Substitutions in a minibinder against MoaD2

The target was molybdenum cofactor biosynthesis protein D2 (MoaD2) from Nesterenkonia: MSAETTVPDAGSTTTGAVTVRFYAGAAEAAGAEERQLPLSEGQGLDEFLSRLPELIAAPSLERVCSRSSFLVNGVRTKRETGALSPGDQLDVLPPFAGG

Our starting design was a minibinder of 94 residues: SSELPKMLNSIAEKVADKLYSRYKKNGVIPSDKEIDRVLKENVPPKYYEEFRDSLKDAIKVLIEAKIRPKFAGKLAKVVLEMLAEEIEEIIRSQ

A model of the two together, with the target as the first chain:
Amino acid sequence: MSAETTVPDAGSTTTGAVTVRFYAGAAEAAGAEERQLPLSEGQGLDEFLSRLPELIAAPSLERVCSRSSFLVNGVRTKRETGALSPGDQLDVLPPFAGG
Amino acid sequence: SSELPKMLNSIAEKVADKLYSRYKKNGVIPSDKEIDRVLKENVPPKYYEEFRDSLKDAIKVLIEAKIRPKFAGKLAKVVLEMLAEEIEEIIRSQ
Repeated sequence: MSAETTVPDAGSTTTGAVTVRFYAGAAEAAGAEERQLPLSEGQGLDEFLSRLPELIAAPSLERVCSRSSFLVNGVRTKRETGALSPGDQLDVLPPFAGG
Repeated sequence: SSELPKMLNSIAEKVADKLYSRYKKNGVIPSDKEIDRVLKENVPPKYYEEFRDSLKDAIKVLIEAKIRPKFAGKLAKVVLEMLAEEIEEIIRSQ
């Protein structure tokens, strides 16, 4: 019988964490260049991004993210179809010079 | 098919490389004024005023990608795609 690893926190509702990096105007809106943030169970990219302004208390980030491009682990990823896994890096790139 | 976005992308990469080289030597993140000065030296004058804001935004991200290199090559490629898209939009709005 293999020994069970006790790494998981039995009391947590989150399934892990993602590293989020914010660039240029997104960093200004977020108040940070980088955050380590919790994932919700079964979370897609759109759902995570919808929760992000509340998670970091940055309401202006909602508008910025609505116009931003996203990379998941360096791959340009659409908000509507993307997903996040524990340990992923999400890069938030706002539009250049406003659109 | 447009040559202007390719040229301006090349200039953005060149300017980011120059500024990153300075950062490596002195540890000082380039200021907006320093980025603008080096950009103005490298962009033909007829394109500077219309594209300088987009070019500076892209250059800042290119430098940050070099400083924090996880996925830096992939990030830089996407930044240049985004810059080309913005340049084409500016052209269309003229």

The site ran from the target's F96 and A97 across strands bearing Y23, L71 and L93, with R21, N73, G74, R76 and Q89 around this hydrophobic patch. The binder met it with helices 3 and 4 and the loop between them, and its E81 and E85 formed salt bridges with the target's R76. Every structure and effect here was computed rather than measured, with outcomes drawn from comparing predicted interfaces.

1. The first mutant changed the binder's S to V at position 54 and D to N at position 57. Its predicted interface was likely better than the starting design's. On helix 3, valine packed against the target's F96 and A97, which serine had only grazed. Position 57 moved its hydrogen bond from the backbone of A97 to that of F96, and the binder's E86 now bonded to both. Removing a negative charge may have let that glutamate approach, though neither substitution was tested alone. This mutant became the current lead.

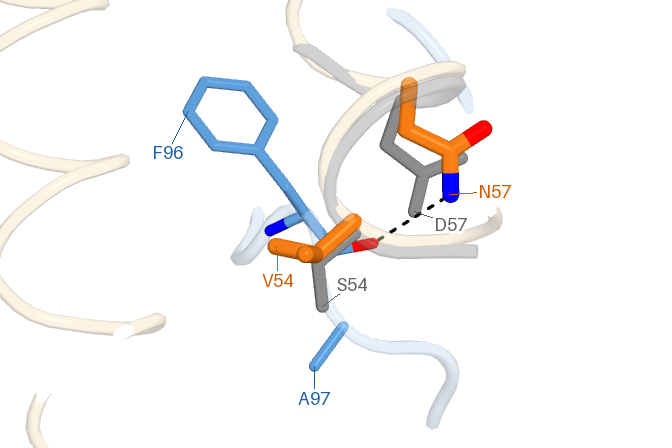
S to V at position 54 and D to N at position 57, with old side chains gray, new ones orange, and the target's F96 and A97 blue. Throughout, dashed lines are the polar contacts of just the one model drawn; a bond that most other predictions lack is treated as absent in the text.

2. Next came S to M at position 2 and V to A at position 79. One would expect this mutant to bind about as tightly as the current lead, which stayed in place. Position 2, in a loop, had no lasting target contact either way. On helix 4, alanine gave up most of valine's packing against the target's F96, apparently at little cost.

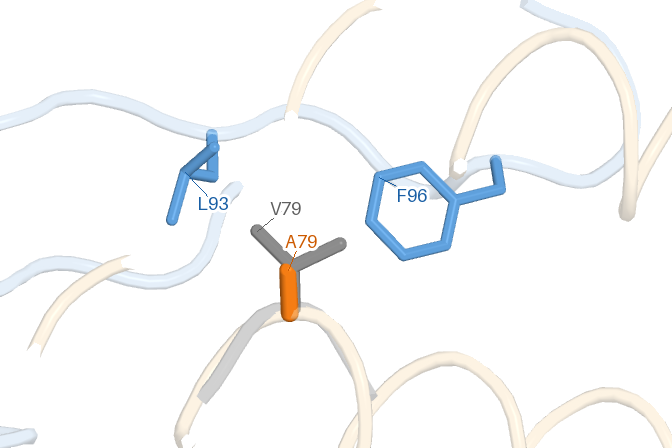
V to A at position 79, beside the target's L93 and F96.

3. Changing I to L at position 63 and E to D at position 85 made predicted binding weaker, and neither was kept. Position 63, on helix 3, stayed out of the interface. On helix 4, position 85 lost its salt bridge to the target's R76. Aspartate has the same charge as glutamate but is one carbon shorter, so reach probably mattered.

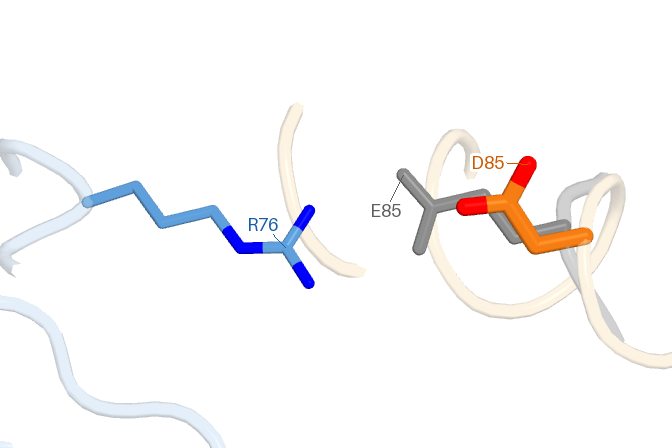
E to D at position 85, with the target's R76.

4. With V to D at position 78 and V to I at position 79, the modelled interaction lost a great deal of strength, and the mutant was dropped. Isoleucine added packing against the target's L93. Aspartate hydrogen-bonded to the target's R76 backbone, but placed a charge against its L71, where valine had packed. Shielding that charge from water was plausibly costly. The binder's E81 also lost its salt bridge.

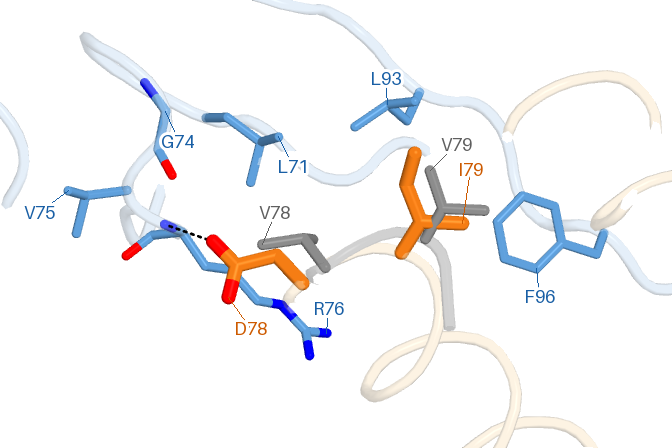
V to D at position 78 and V to I at position 79, with the target's L71, R76, L93 and F96.

5. Our model suggested that A to W at position 58, with E to Q at position 81, greatly hindered recognition of the target. Alanine on helix 3 had sat against the target's F96. Tryptophan met its L93 instead, and the binder's V79 and M82 lost their hold on F96, suggesting that bulk disrupted a close fit. Neutral glutamine also forfeited the salt bridge to the target's R76. Both substitutions were discarded.

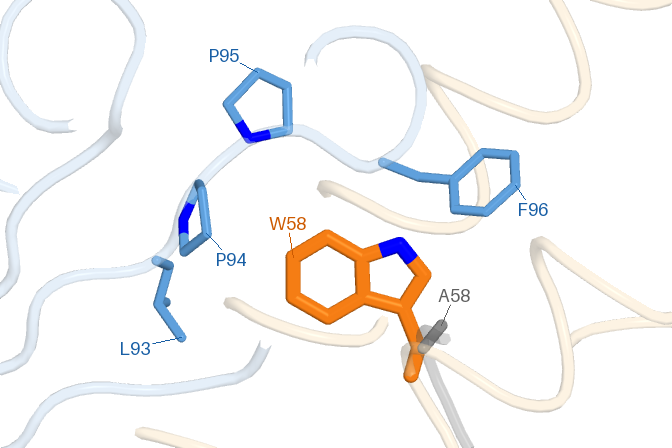
A to W at position 58, with the target's L93, P94, P95 and F96.

6. After N to M at position 57 and E to Y at position 64, predicted affinity was lower, so the current lead stood. Tyrosine, on helix 3, kept the packing against the target's Y23 and added a hydrogen bond to its E33. Methionine touched the target's A24 and F96, but the bonds from binder positions 57 and 86 to the F96 backbone disappeared, as did the binder's E81 salt bridge. Those polar losses may have outweighed the gains.

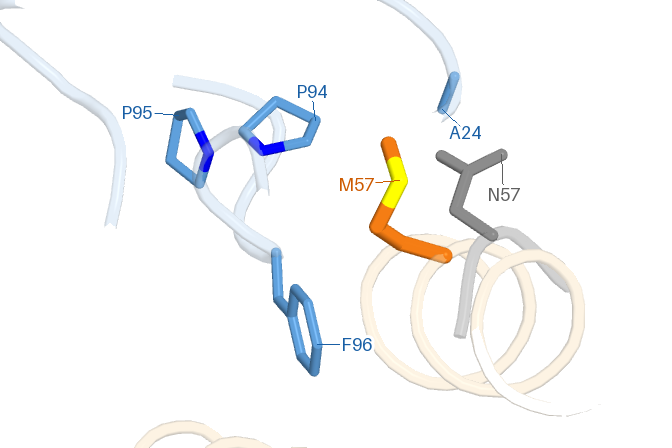
N to M at position 57, with the target's A24, P94, P95 and F96.

7. For D to V at position 53 and E to L at position 64, the predicted interface was likely better than the current lead's. The contacts explained little: valine only brushed the target's F96 and A97, and leucine lay against its Y23 as glutamate had. Both substitutions removed negative charge from helix 3, which may have made this surface easier to bury. The mutant became the current lead.

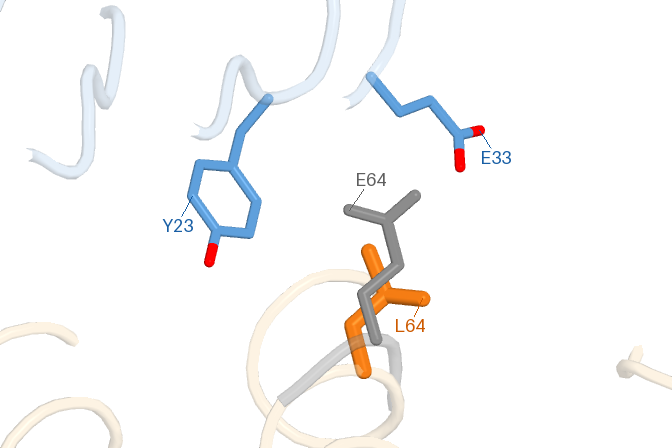
E to L at position 64, with the target's Y23 and E33.

8. Then came N to H at position 57 and A to K at position 58. One would expect this mutant to bind far more weakly, and it was set aside. Both original residues had touched the target's F96, but the mutant could not be placed reliably, so its contacts were unknown. Crowding by a long, charged lysine was one possible cause.

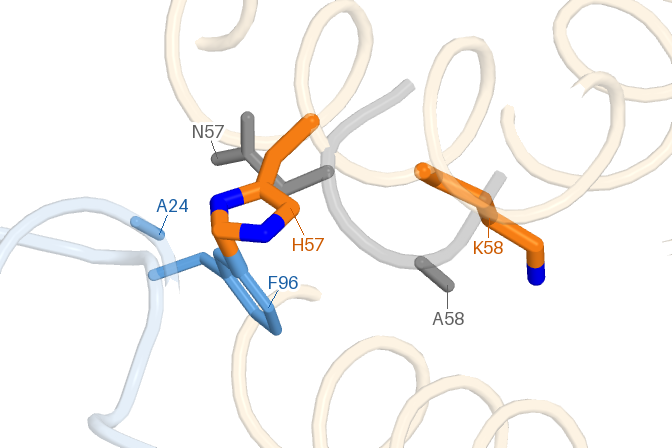
N to H at position 57 and A to K at position 58, with the target's A24 and F96.

9. Changing F to Y at position 71, L to I at position 75 and V to A at position 79 made predicted binding little different. In the connecting loop, tyrosine covered the target's N73, G74 and Q89 as phenylalanine had. On helix 4, isoleucine kept the target's Y23 and added its D91, while alanine loosened the contact with its F96. Gains and losses may have cancelled, or all been small. The current lead was unchanged.

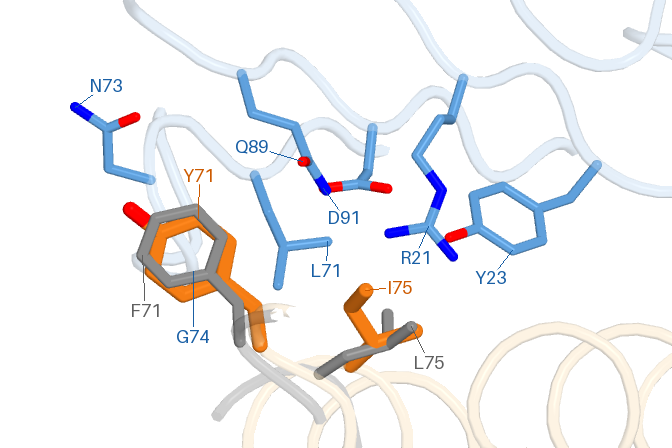
F to Y at position 71 and L to I at position 75, with the target's Y23, N73, G74, Q89 and D91.

10. With M to L at position 82 and E to I at position 86, both on helix 4, the modelled interaction lost strength against the current lead. Leucine kept the target's S69 and F96 but traded its L93 for R76. Isoleucine still touched F96, yet its hydrocarbon side chain could not replace glutamate's hydrogen bonds to the target's backbone. Either loss could have mattered, and neither substitution was kept.

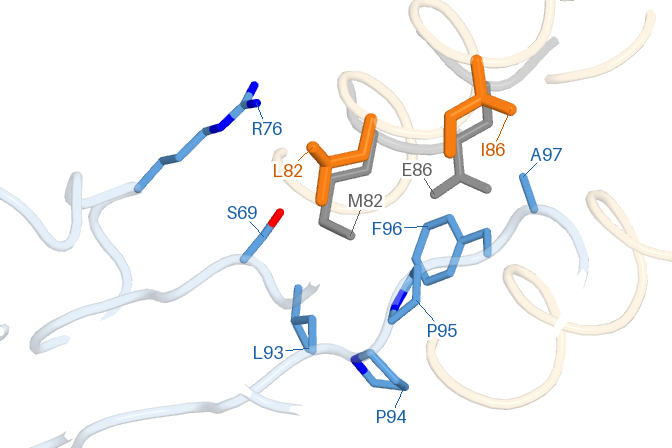
M to L at position 82 and E to I at position 86, with the target's S69, R76, L93, F96 and A97.

11. Our model suggested that V to T at position 78, with L to P at position 83, severely hindered recognition, and the pair was dropped. Valine had rested against the target's L71 and R76, and leucine against its F96. No dependable arrangement emerged for the mutant. Proline may have distorted helix 4, while threonine brought a hydroxyl to a hydrophobic contact.

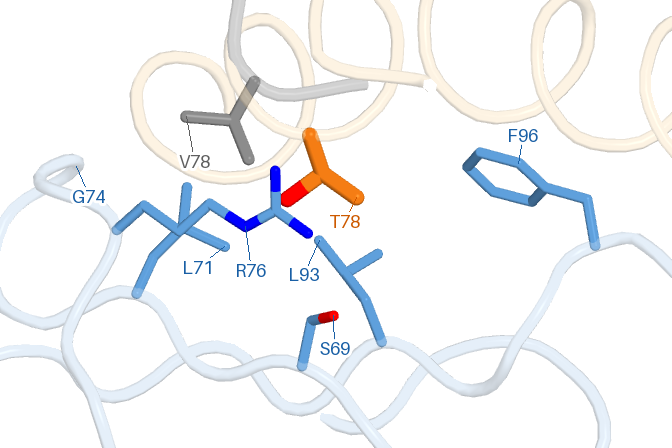
V to T at position 78, overlaid on the earlier design's pose, with the target's L71, R76, L93 and F96.

12. After P to G at position 69, F to Y at position 71 and L to I at position 75, predicted affinity was higher, and this mutant became the current lead. Tyrosine added a hydrogen bond to the target's N73, and position 75 shifted from the target's Y23 to its L71 and D91. The binder's R68 gained a bond to the target's F22 backbone. Glycine, like proline, made no steady contact, but may have let the loop settle. Mutant 9 shared the other two substitutions without a gain, though it also differed at position 79, so glycine's part was not isolated.

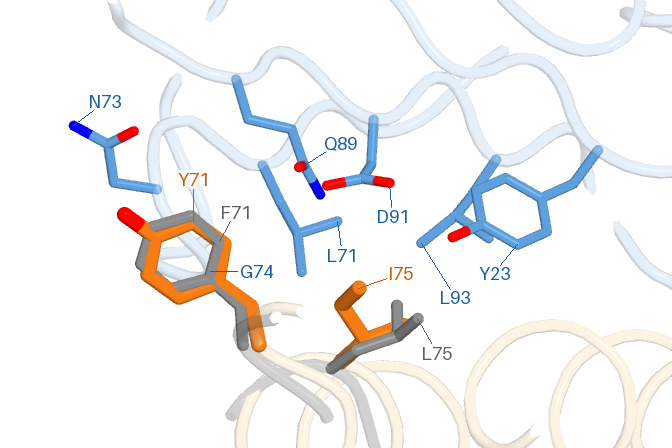
F to Y at position 71 and L to I at position 75, with the target's Y23, L71, N73, Q89 and D91.

13. For S to M at position 2 and R to G at position 52, the predicted interface was likely on a par with the current lead's. Neither the loop position nor the one on helix 3 engaged the target steadily, before or after, which probably explained the indifference. Neither substitution was carried forward.

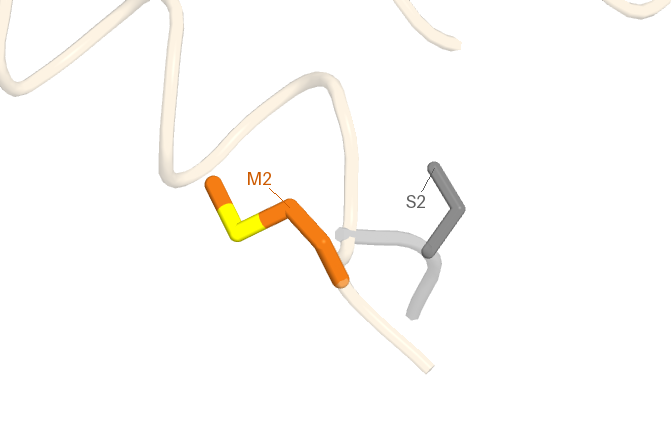
S to M at position 2, with the old binder overlaid on the new pose and no target residue near enough to draw.

14. Another mutant carried M to W at position 82 and E to I at position 86. One would expect it to bind more weakly, and the current lead remained. Tryptophan kept methionine's partners and added the target's S68, P94 and P95. As in mutant 10, however, isoleucine gave up the backbone bonds to the target's F96 and A97. Wider packing apparently did not compensate, or the large ring carried its own cost.

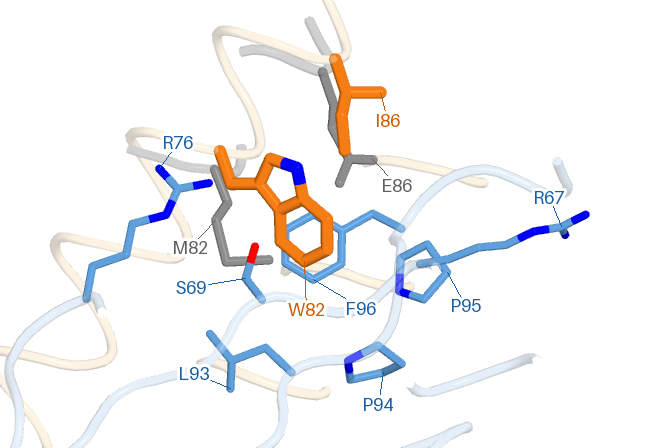
M to W at position 82 and E to I at position 86, with the target's S69, L93, P94, P95 and F96.

15. Changing N to L at position 57, V to F at position 61 and Y to N at position 71 made predicted binding weaker, and none was retained. Phenylalanine extended helix 3's packing to the target's L93 and P94. But leucine lost the bond to the target's F96 backbone, and the smaller asparagine lost its grip on the target's G74 and Q89, along with the bond to N73. Again, extra bulk seemed a poor exchange for specific contacts.

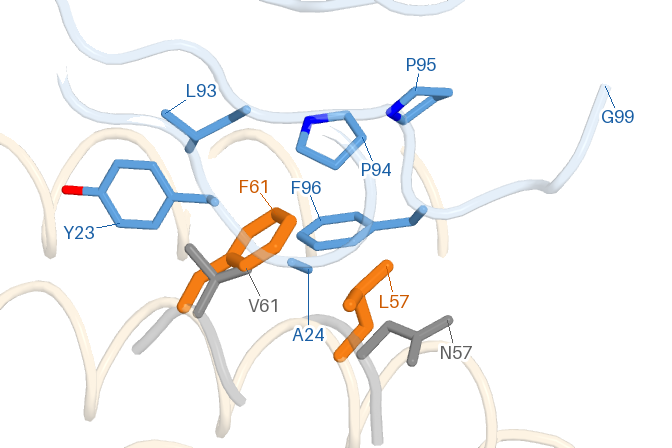
V to F at position 61 and N to L at position 57, with the target's Y23, L93, P94, F96 and G99.

16. With I to V at position 29 and L to Q at position 64, the modelled interaction roughly kept the strength of the current lead, which was retained. Position 29 lay in a loop without steady target contact. Glutamine still packed against the target's Y23 and bonded to its A24 backbone, while the binder's Y71 lost its hydrogen bond. Position 64 thus seemed to accept a neutral polar side chain as readily as leucine.

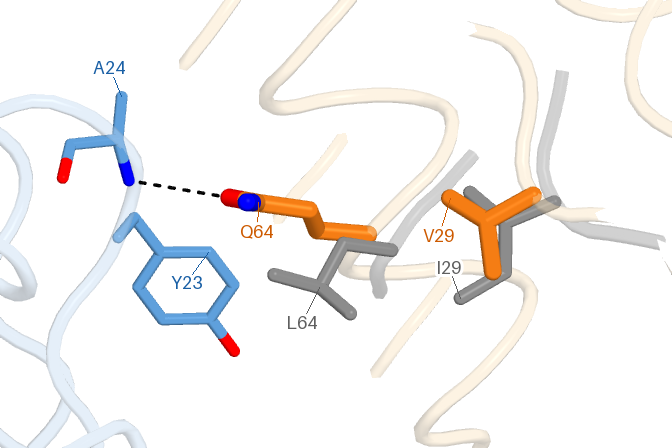
L to Q at position 64 and I to V at position 29, with the target's Y23 and A24.

17. Our model suggested that M to F at position 82, with E to K at position 86, greatly hindered recognition, and both were rejected. Phenylalanine lost the target's S69 and L93, keeping only its F96. Lysine reversed the charge and lost glutamate's backbone bonds, while the binder's V54 lost its packing and N57 its hydrogen bond. The arrangement around the target's F96 appeared to loosen as a whole.

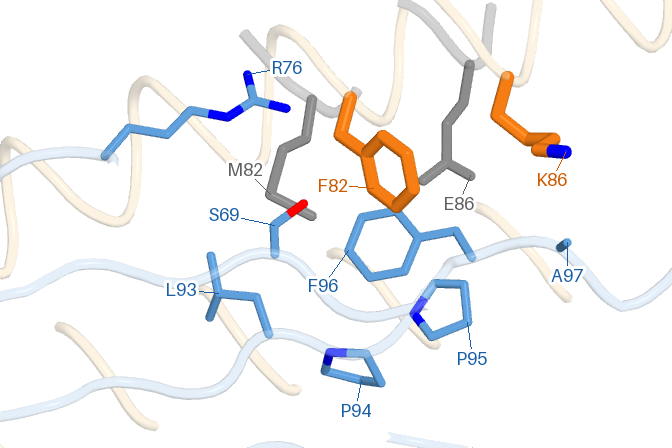
M to F at position 82 and E to K at position 86, with the target's S69, L93, P95, F96 and A97.

The best design was mutant 12, which also carried the substitutions of mutants 1 and 7 and was predicted to bind far better than the start: SSELPKMLNSIAEKVADKLYSRYKKNGVIPSDKEIDRVLKENVPPKYYEEFRVVLKNAIKVLILAKIRGKYAGKIAKVVLEMLAEEIEEIIRSQ

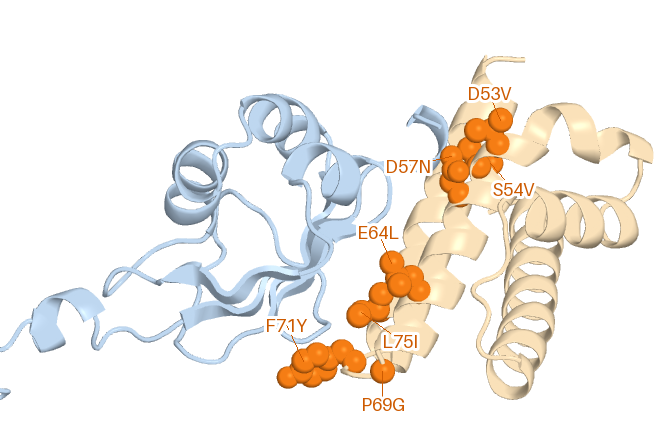
The final complex, with the target pale blue, the binder pale orange and side chains that differ from the start as orange spheres.

So what did this target want? The predictions favored a snug enclosure of its F96 by the binder's V54, A58, V61, M82 and L83, with a small residue at 58 and flexible methionine at 82. They also favored N57 and E86, whose polar side chains bonded to the target's backbone there. Every mutant replacing either fared worse, though always alongside other substitutions.

Across the strands, the predictions favored the binder's hydrophobic I75 and V78 against the target's L71, an uncharged residue at 64 against its Y23, and glutamates at 81 and 85 long enough to reach its R76. The binder's loop did best with glycine at 69 and tyrosine at 71, while position 79 tolerated alanine. With the caution that substitutions came in groups, the predictions argued against bulk at 58, aromatic rings at 82, polarity at 78, proline within helix 4, a shorter acid at 85, and trading away the backbone hydrogen bonds for more hydrophobic surface.